# Shaping a minibinder against a bacterial VOC family protein

The target is a VOC family protein from bacteria.

Target sequence: MLGGAQPVAFLAITDVERAKAFYGDVLGLRLISDDPFALVFDLAGVSLRLQKLREFLPHSFTSLGWQVDDATAVIVALRARGVEFERYGFIEQDADGLWTAPGGTRVAWFKDPDGNLLSLTQHAAG

Starting binder sequence: RRPGESAAEFRARIARLAWRLFEGIMRYAGGDEERAARSLAELTPYMDEDVRRIIMEEFPRFLEERARQ

Modelled complex:
Amino acid sequence: MLGGAQPVAFLAITDVERAKAFYGDVLGLRLISDDPFALVFDLAGVSLRLQKLREFLPHSFTSLGWQVDDATAVIVALRARGVEFERYGFIEQDADGLWTAPGGTRVAWFKDPDGNLLSLTQHAAG
Amino acid sequence: RRPGESAAEFRARIARLAWRLFEGIMRYAGGDEERAARSLAELTPYMDEDVRRIIMEEFPRFLEERARQ
């Protein structure tokens, strides 16, 4: 029933200008609208609605992720724009912060300014 | 799955990689099985379905082997 419906993605933010700078300038998403309740960005044809809250506790799991063809190239570009990639003690990550899962998938994690956990995934398939 | 690799060979290879991963997770968790399970759950969504299935089948076996130490 909903399989054909157009989805909307939701995240929370607490500082509008900081979120605009991060999602617009750093991540390169196009801002669609800015109303009293949310910022809306274009997320590859899906609306990403960033809800404006006074305070918020981010989830500990990945809230949003991107599949990319070349994770290293994306990491280099994002680090040049001030993004710091997360490192975890329970997995082996290379110098770029990439973890290679059993099966060959490569993953890196980073956070937005409010602590929403984000990820990049490069699948092993050629 | 690699070219020329049988289903049994694939499963054996993934199981070996899984046990190395579990050893690292458990060491970091200080032997705390609940904490290790939570760390593993954060990683499995990123795995292909066939890999994830093997991982989830192998983790209880890993915990049973440690309990015998």
């Amino acid at each position: 029933m909903l399989g054909g419906a157009q989805p909307v993605a939701f995240l929370a933010i607490t500082d509008v200008e900081r979120a605009k700078a991060f999602y617009g300038d750093v991540l390169g998403l196009r801002l669609i609208s800015d109303d009293p309740f949310a910022l809306v960005f274009d997320l590859a044809g899906v609306s990403l609605r960033l809800q404006k809250l006074r305070e918020f506790l981010p989830h500990s799991f990945t809230s949003l992720g991107w599949q990319v063809d070349d994770a290293t190239a994306v990491i280099v570009a994002l680090r040049a724009r001030g993004v710091e990639f997360e490192r975890y003690g329970f997995i082996e990550q290379d110098a770029d912060g990439l973890w290679t899962a059993p099966g060959g998938t490569r993953v890196a994690w980073f956070k937005d300014p409010d602590g929403n956990l984000l990820s990049l995934t490069q699948h092993a398939a050629g | 799955r690699r070219p020329g690799e049988s289903a049994a060979e694939f499963r054996a290879r993934i199981a070996r990689l899984a046990w190395r991963l579990f050893e690292g997770i458990m060491r970091y968790a200080g032997g705390d099985e609940e904490r290790a399970a939570r760390s593993l759950a954060e990683l499995t969504p990123y795995m292909d379905e066939d890999v994830r299935r093997i991982i989830m089948e192998e983790f209880p076996r890993f915990l049973e082997e440690r309990a015998r130490q």

All structures and effects on binding described here are computed, not measured.

## Beside the target's Phe90

The first variant puts I25V into the starting binder, whose Ile25 in helix 1 only grazes the target's Phe90. The mutation likely leaves complex formation unaffected. Val25 rests against Phe90, but this exchange of similar branched side chains seems to matter little. The starting design remains the template, meaning the best design so far, from which the next variant is made.

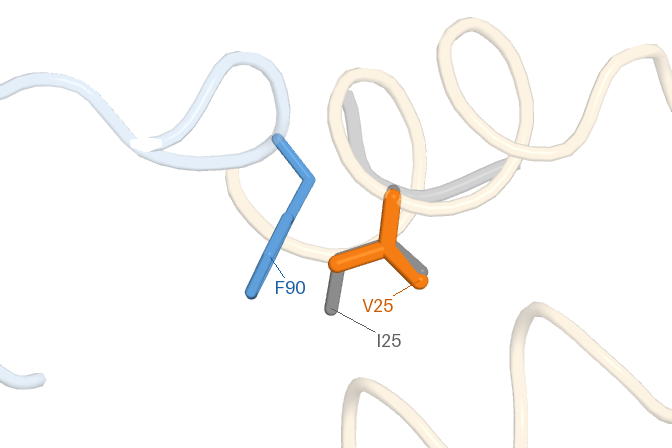
I25V beside the target's Phe90, with the old side chain in gray, the new one in orange and target residues in blue. Here and below, any dashes link polar atoms that lie close in one sampled model; the description keeps to bonds found in a majority of the models.

S39E replaces a helix 2 serine that lies against the target's Phe90. The predicted interface is about as good as the template's, so serine stays. Glu39 hardly reaches Phe90, while binder Glu42 gains contact with target Phe61 and binder Tyr46 hydrogen-bonds to target Ser119. These shifts may cancel out.

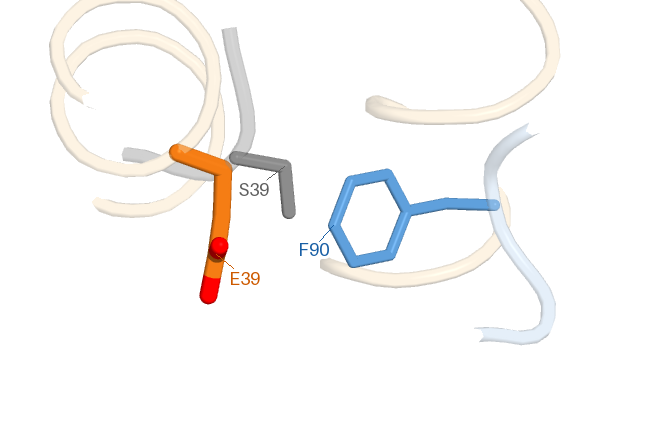
S39E beside the target's Phe90.

## Around the target's Pro102 loop

I55V shortens a helix 3 residue that touches the target's Pro102. Predicted binding moves upward, and this variant becomes the template. Val55 still meets Pro102, so the contacts alone do not explain the gain.

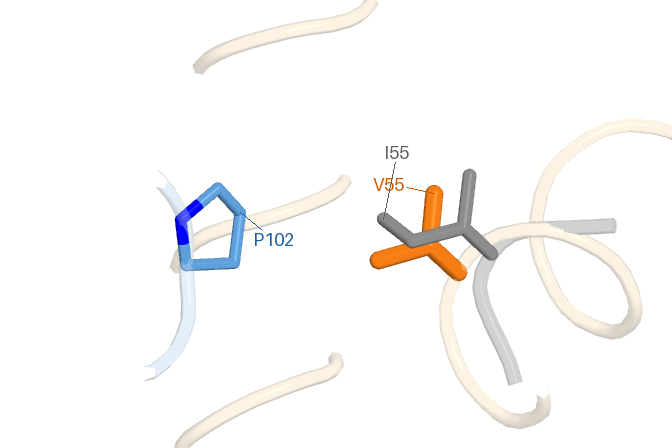
I55V next to the target's Pro102.

L21F places an aromatic ring in helix 1, where leucine sits against the target's Trp99 and Pro102. It would seem that this leaves modelled affinity lower, and Leu21 is kept. Phe21 retains both partners, but binder Ile14 loses target Pro102 and binder Ile25 loses target Phe90. The larger ring may hold the helix away from the surface.

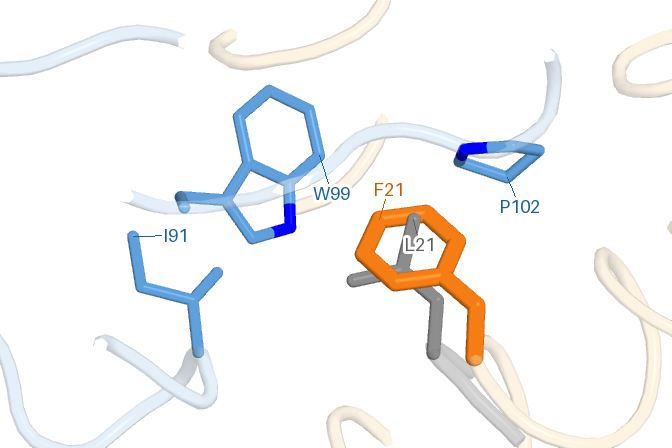
L21F among the target's Ile91, Trp99 and Pro102.

The next variant combines L17E, S39N and D48E. In the template, Leu17 of helix 1 touches target Pro102, Ser39 touches target Phe90, and the loop residue Asp48 brushes target Thr105 and His123. The prediction flags a possible affinity gain, and all three mutations enter the template.

Glu17 keeps Pro102 and hydrogen-bonds to the backbone of target Gly103, Asn39 stays on Phe90, and Glu48 leans on His123 and hydrogen-bonds to it. Binder Tyr46 gains packing with target Thr62, while binder Leu43 and Val51 lose target Trp109 and Gly103, respectively. The new hydrogen bonds plausibly help, but no single mutation can take the credit.

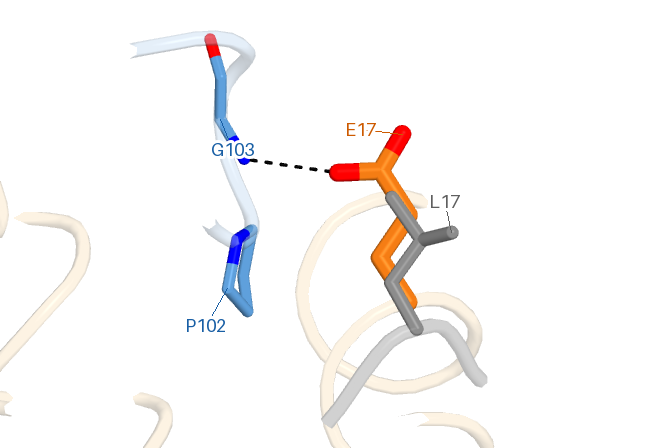
L17E with the target's Pro102 and Gly103.

A18L enlarges a helix 1 alanine that scarcely meets the target's Pro102. It likely disfavors complex formation strongly, and alanine stays. Leu18 reaches Pro102 and binder Leu43 regains target Trp109, but binder Ile14 and Met47 lose Pro102, and binder Tyr46 loses its packing with target Thr62. The added bulk appears to crowd out neighbors that already surround the proline.

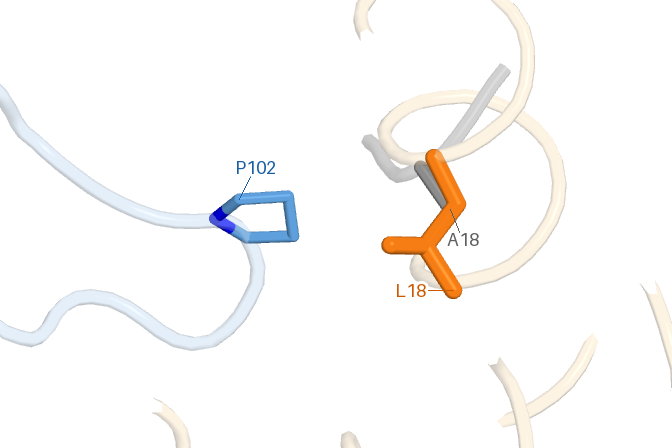
A18L next to the target's Pro102.

## The aromatic surface from Phe90 to Trp109

Y28F removes the hydroxyl from a helix 1 tyrosine lying over the target's Gly89 and Phe90. The modelled interface is likely on a par with that of the template, which keeps Tyr28. Phe28 covers the same residues, suggesting that the hydroxyl contributes little.

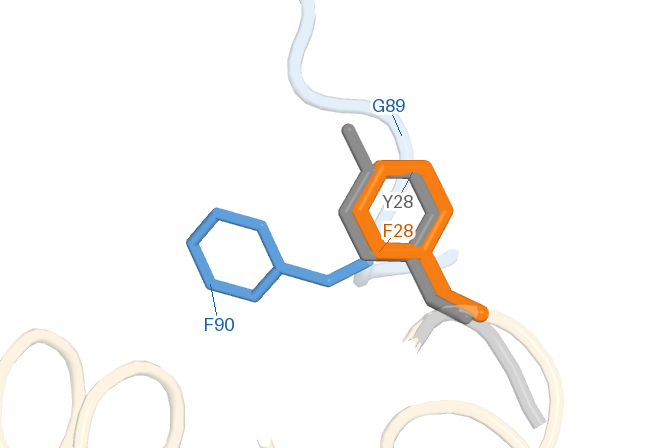
Y28F over the target's Gly89 and Phe90.

E42F swaps a helix 2 glutamate, in only faint contact with the target's Phe90, for phenylalanine. Computed binding rises, and the mutation is carried forward. Phe42 nestles against the target's Tyr88, Phe90, Trp109 and Leu117. A nonpolar ring probably suits this largely aromatic patch better than a carboxylate, which is costly to remove from water.

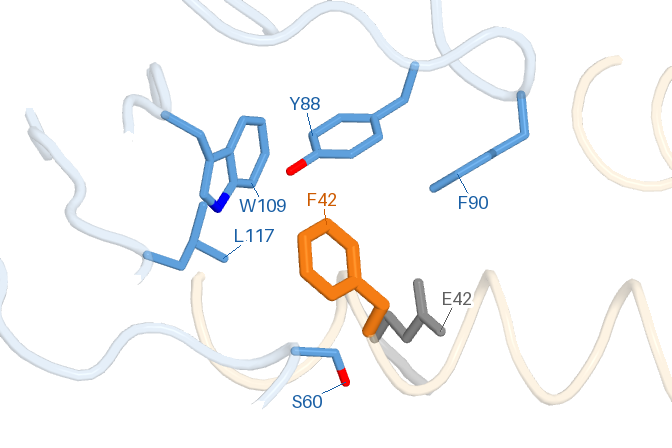
E42F with the target's Ser60, Tyr88, Phe90, Trp109 and Leu117.

Y46V shrinks a helix 2 tyrosine that hydrogen-bonds to the target's Thr62 and Trp109 and presses against both, as well as Val107. Expected affinity appears to end up lower, so Tyr46 remains. Val46 keeps only Val107, and binder Met47 loses target Trp99. Valine has neither the reach nor the hydroxyl of tyrosine, and either loss could matter.

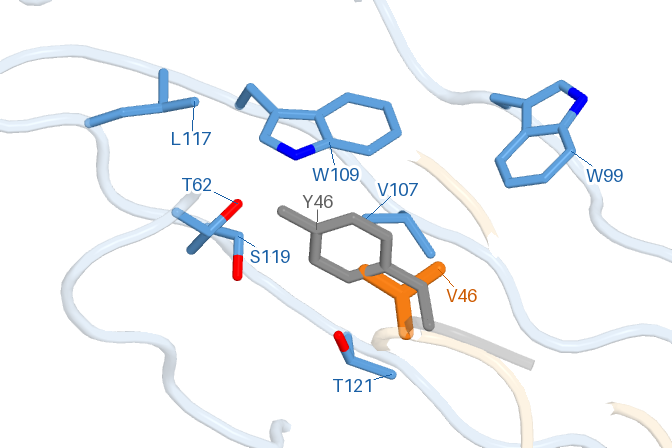
Y46V with target residues including Thr62, Trp99, Val107 and Trp109.

L43D introduces a charge in helix 2, where leucine fits among the target's Phe90, Ile91, Trp99 and Trp109. The prediction flags a possible large loss of affinity, and the variant is set aside. It cannot be placed reliably on the target, so its contacts are unknown. Burying aspartate among these nonpolar side chains is presumably too costly.

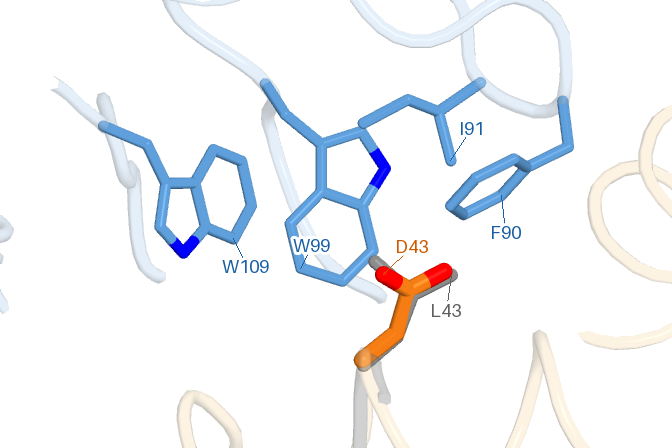
L43D laid onto the template's pose, with the target's Phe90, Ile91, Trp99 and Trp109.

Y28E also introduces a charge, replacing the binder ring that covers the target's Gly89 and Phe90. It likely has little effect on complex formation, and the template is unchanged. Glu28 touches both residues, so this position does not seem to require an aromatic side chain.

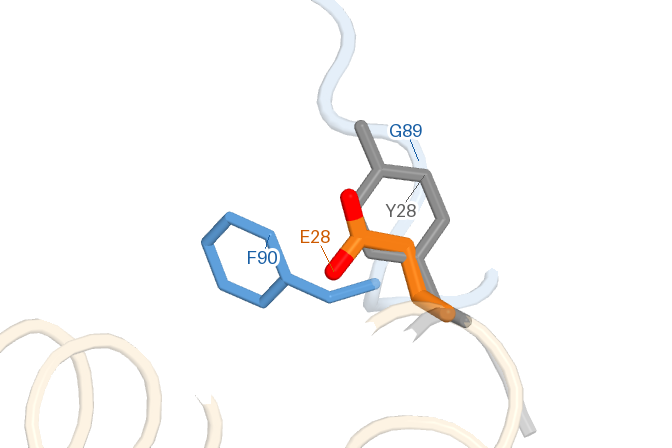
Y28E over the target's Gly89 and Phe90.

## In and around the loop between helices 2 and 3

F42M, E48S and V51F come together. The template's Phe42 occupies the target patch of Tyr88, Phe90, Trp109 and Leu117, its Glu48 now hydrogen-bonds to target Thr105 and His123, and its Val51 in helix 3 touches target Pro102. The predicted interface is likely far worse than the template's, and none of the mutations is kept.

Met42 and Phe51 retain the old partners, while Ser48 trades the glutamate's hydrogen bonds for one between its backbone and that of Pro102. Binder Tyr46 gains target Trp99 and Thr121 and a hydrogen bond to Ser119. However, binder Ile14 and Glu17 leave Pro102, and Glu17 loses its bond to target Gly103. Helix 1 may be displaced, though the responsible mutation cannot be singled out.

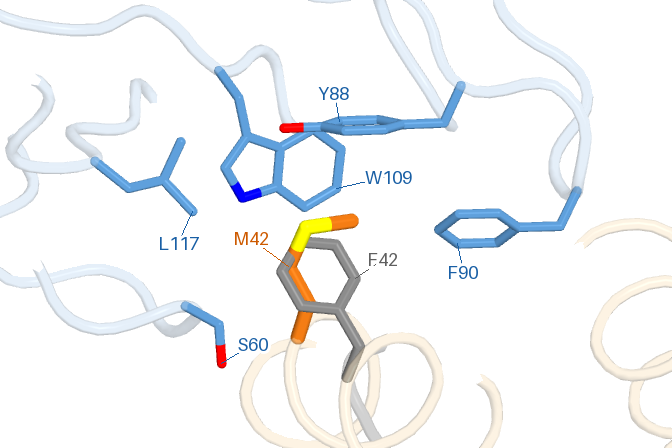
F42M with the target's Ser60, Tyr88, Phe90, Trp109 and Leu117.

M47R changes a loop methionine resting on the target's Trp99 and Pro102. Predicted binding moves sharply downward, so Met47 stays. No dependable arrangement of the complex emerges. Arginine's charged tip probably suits these rings less well than methionine's flexible, nonpolar chain.

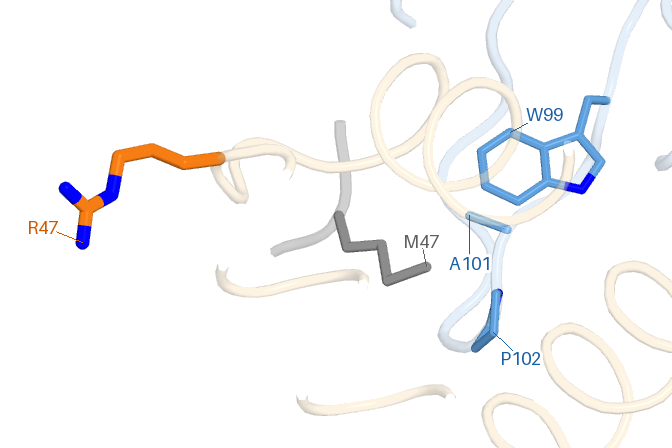
M47R laid onto the template's pose, with the target's Trp99, Ala101 and Pro102.

## Across the Phe90 and Pro102 loops

N39E alters the binder asparagine that contacts the target's Phe90. It would seem to leave computed affinity where it was, and Asn39 is retained. Glu39 also contacts Phe90, and its charge may be tolerated because it can remain in water.

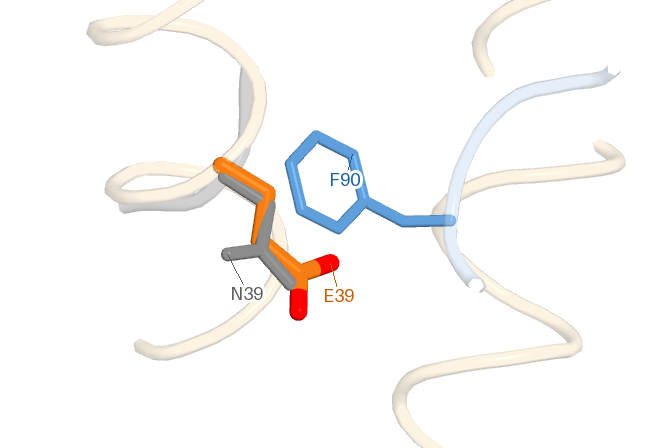
N39E beside the target's Phe90.

Another variant joins L21Y, N39I and F42R. Beforehand, Leu21 touches target Trp99 and Pro102, Asn39 touches target Phe90, and Phe42 fills the aromatic patch. The prediction points to a possible steep drop in affinity, and the template stands.

Tyr21 keeps its partners, adds target Ala101 and hydrogen-bonds to the backbone of target Thr100. Ile39 stays on Phe90, which is also Arg42's only remaining partner. Both vacating the patch and enlarging position 21 are plausible causes, given E42F and L21F, but their effects are not separated here.

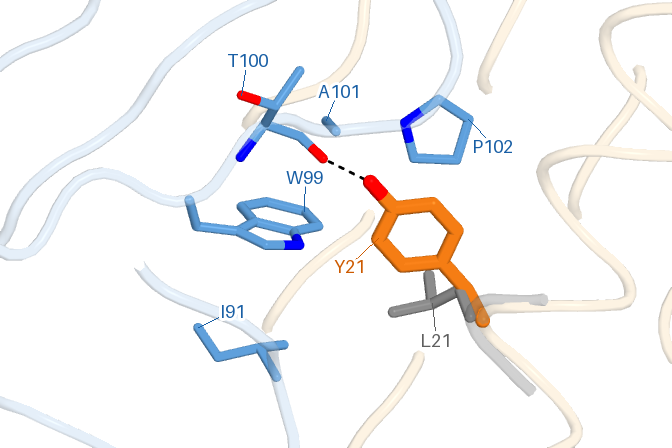
L21Y with the target's Ile91, Trp99, Thr100, Ala101 and Pro102.

N39D turns the binder amide against the target's Phe90 into an acid of similar size. Complex formation is likely unaffected, and the template keeps asparagine. Asp39 preserves the contact, again suggesting that this position accepts various polar residues.

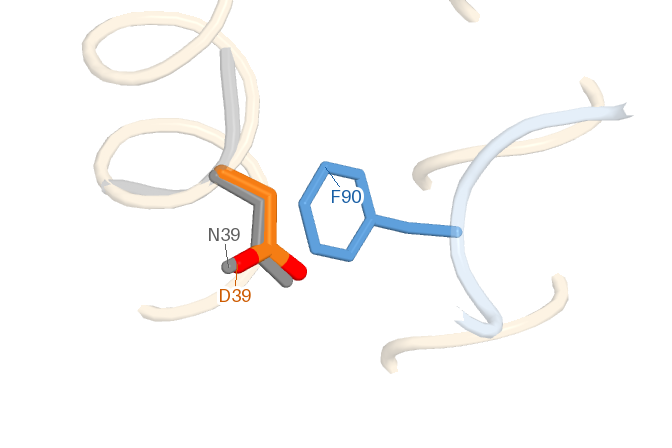
N39D beside the target's Phe90.

R16A, Y28E and V51T are tried together. Arg16 in helix 1 has no consistent target partner, Tyr28 covers target Gly89 and Phe90, and Val51 meets target Pro102. The modelled interface roughly equals the template's, and the mutations are not adopted. Ala16 likewise lacks a steady contact, while Glu28 and Thr51 keep the old partners. Threonine may fit because it resembles valine in shape.

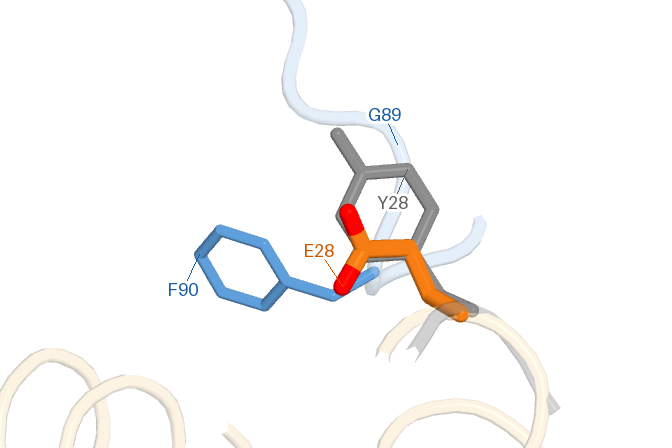
Y28E with the target's Gly89 and Phe90.

## The whole interface

The best design carries L17E, S39N, E42F, D48E and I55V. Its interface is modelled with confidence, and its predicted binding is far better than that of the starting design.

Final binder sequence: RRPGESAAEFRARIAREAWRLFEGIMRYAGGDEERAARNLAFLTPYMEEDVRRIVMEEFPRFLEERARQ

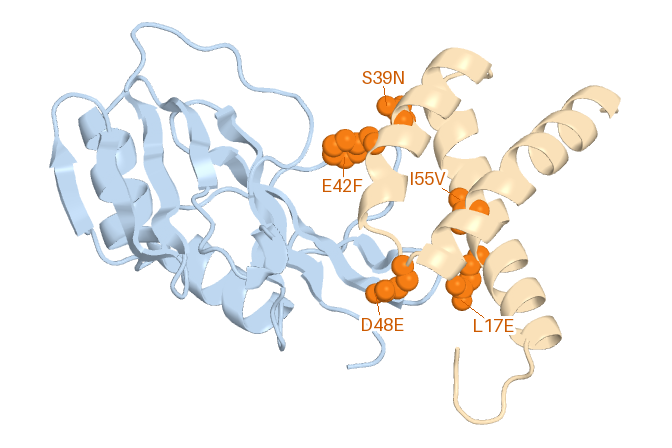
The final complex, with the target in pale blue, the binder in pale orange and side chains that differ from the start as orange spheres.

The predictions favor a nonpolar center in helix 2 and the following loop. Binder Phe42 covers target Tyr88, Phe90, Trp109 and Leu117, binder Leu43 sits among target Phe90, Ile91, Trp99 and Trp109, and binder Met47 bridges target Trp99 and Pro102. Beside them, binder Tyr46 supplies both a ring and hydrogen bonds to target Thr62 and Trp109.

Around the target's Pro102, they favor modestly sized binder side chains: Ala18, Leu21 and Val55, alongside Ile14 and Val51. Binder Glu17 and Glu48 add hydrogen bonds, although their predicted benefit is seen only together with Asn39. Binder positions 25, 28 and 39 tolerate the single substitutions tried.

The predictions argue against charge at binder positions 42, 43 and 47, a short side chain at 46, and extra bulk at 18 or 21, where a larger residue appears to cost its neighbors their contacts.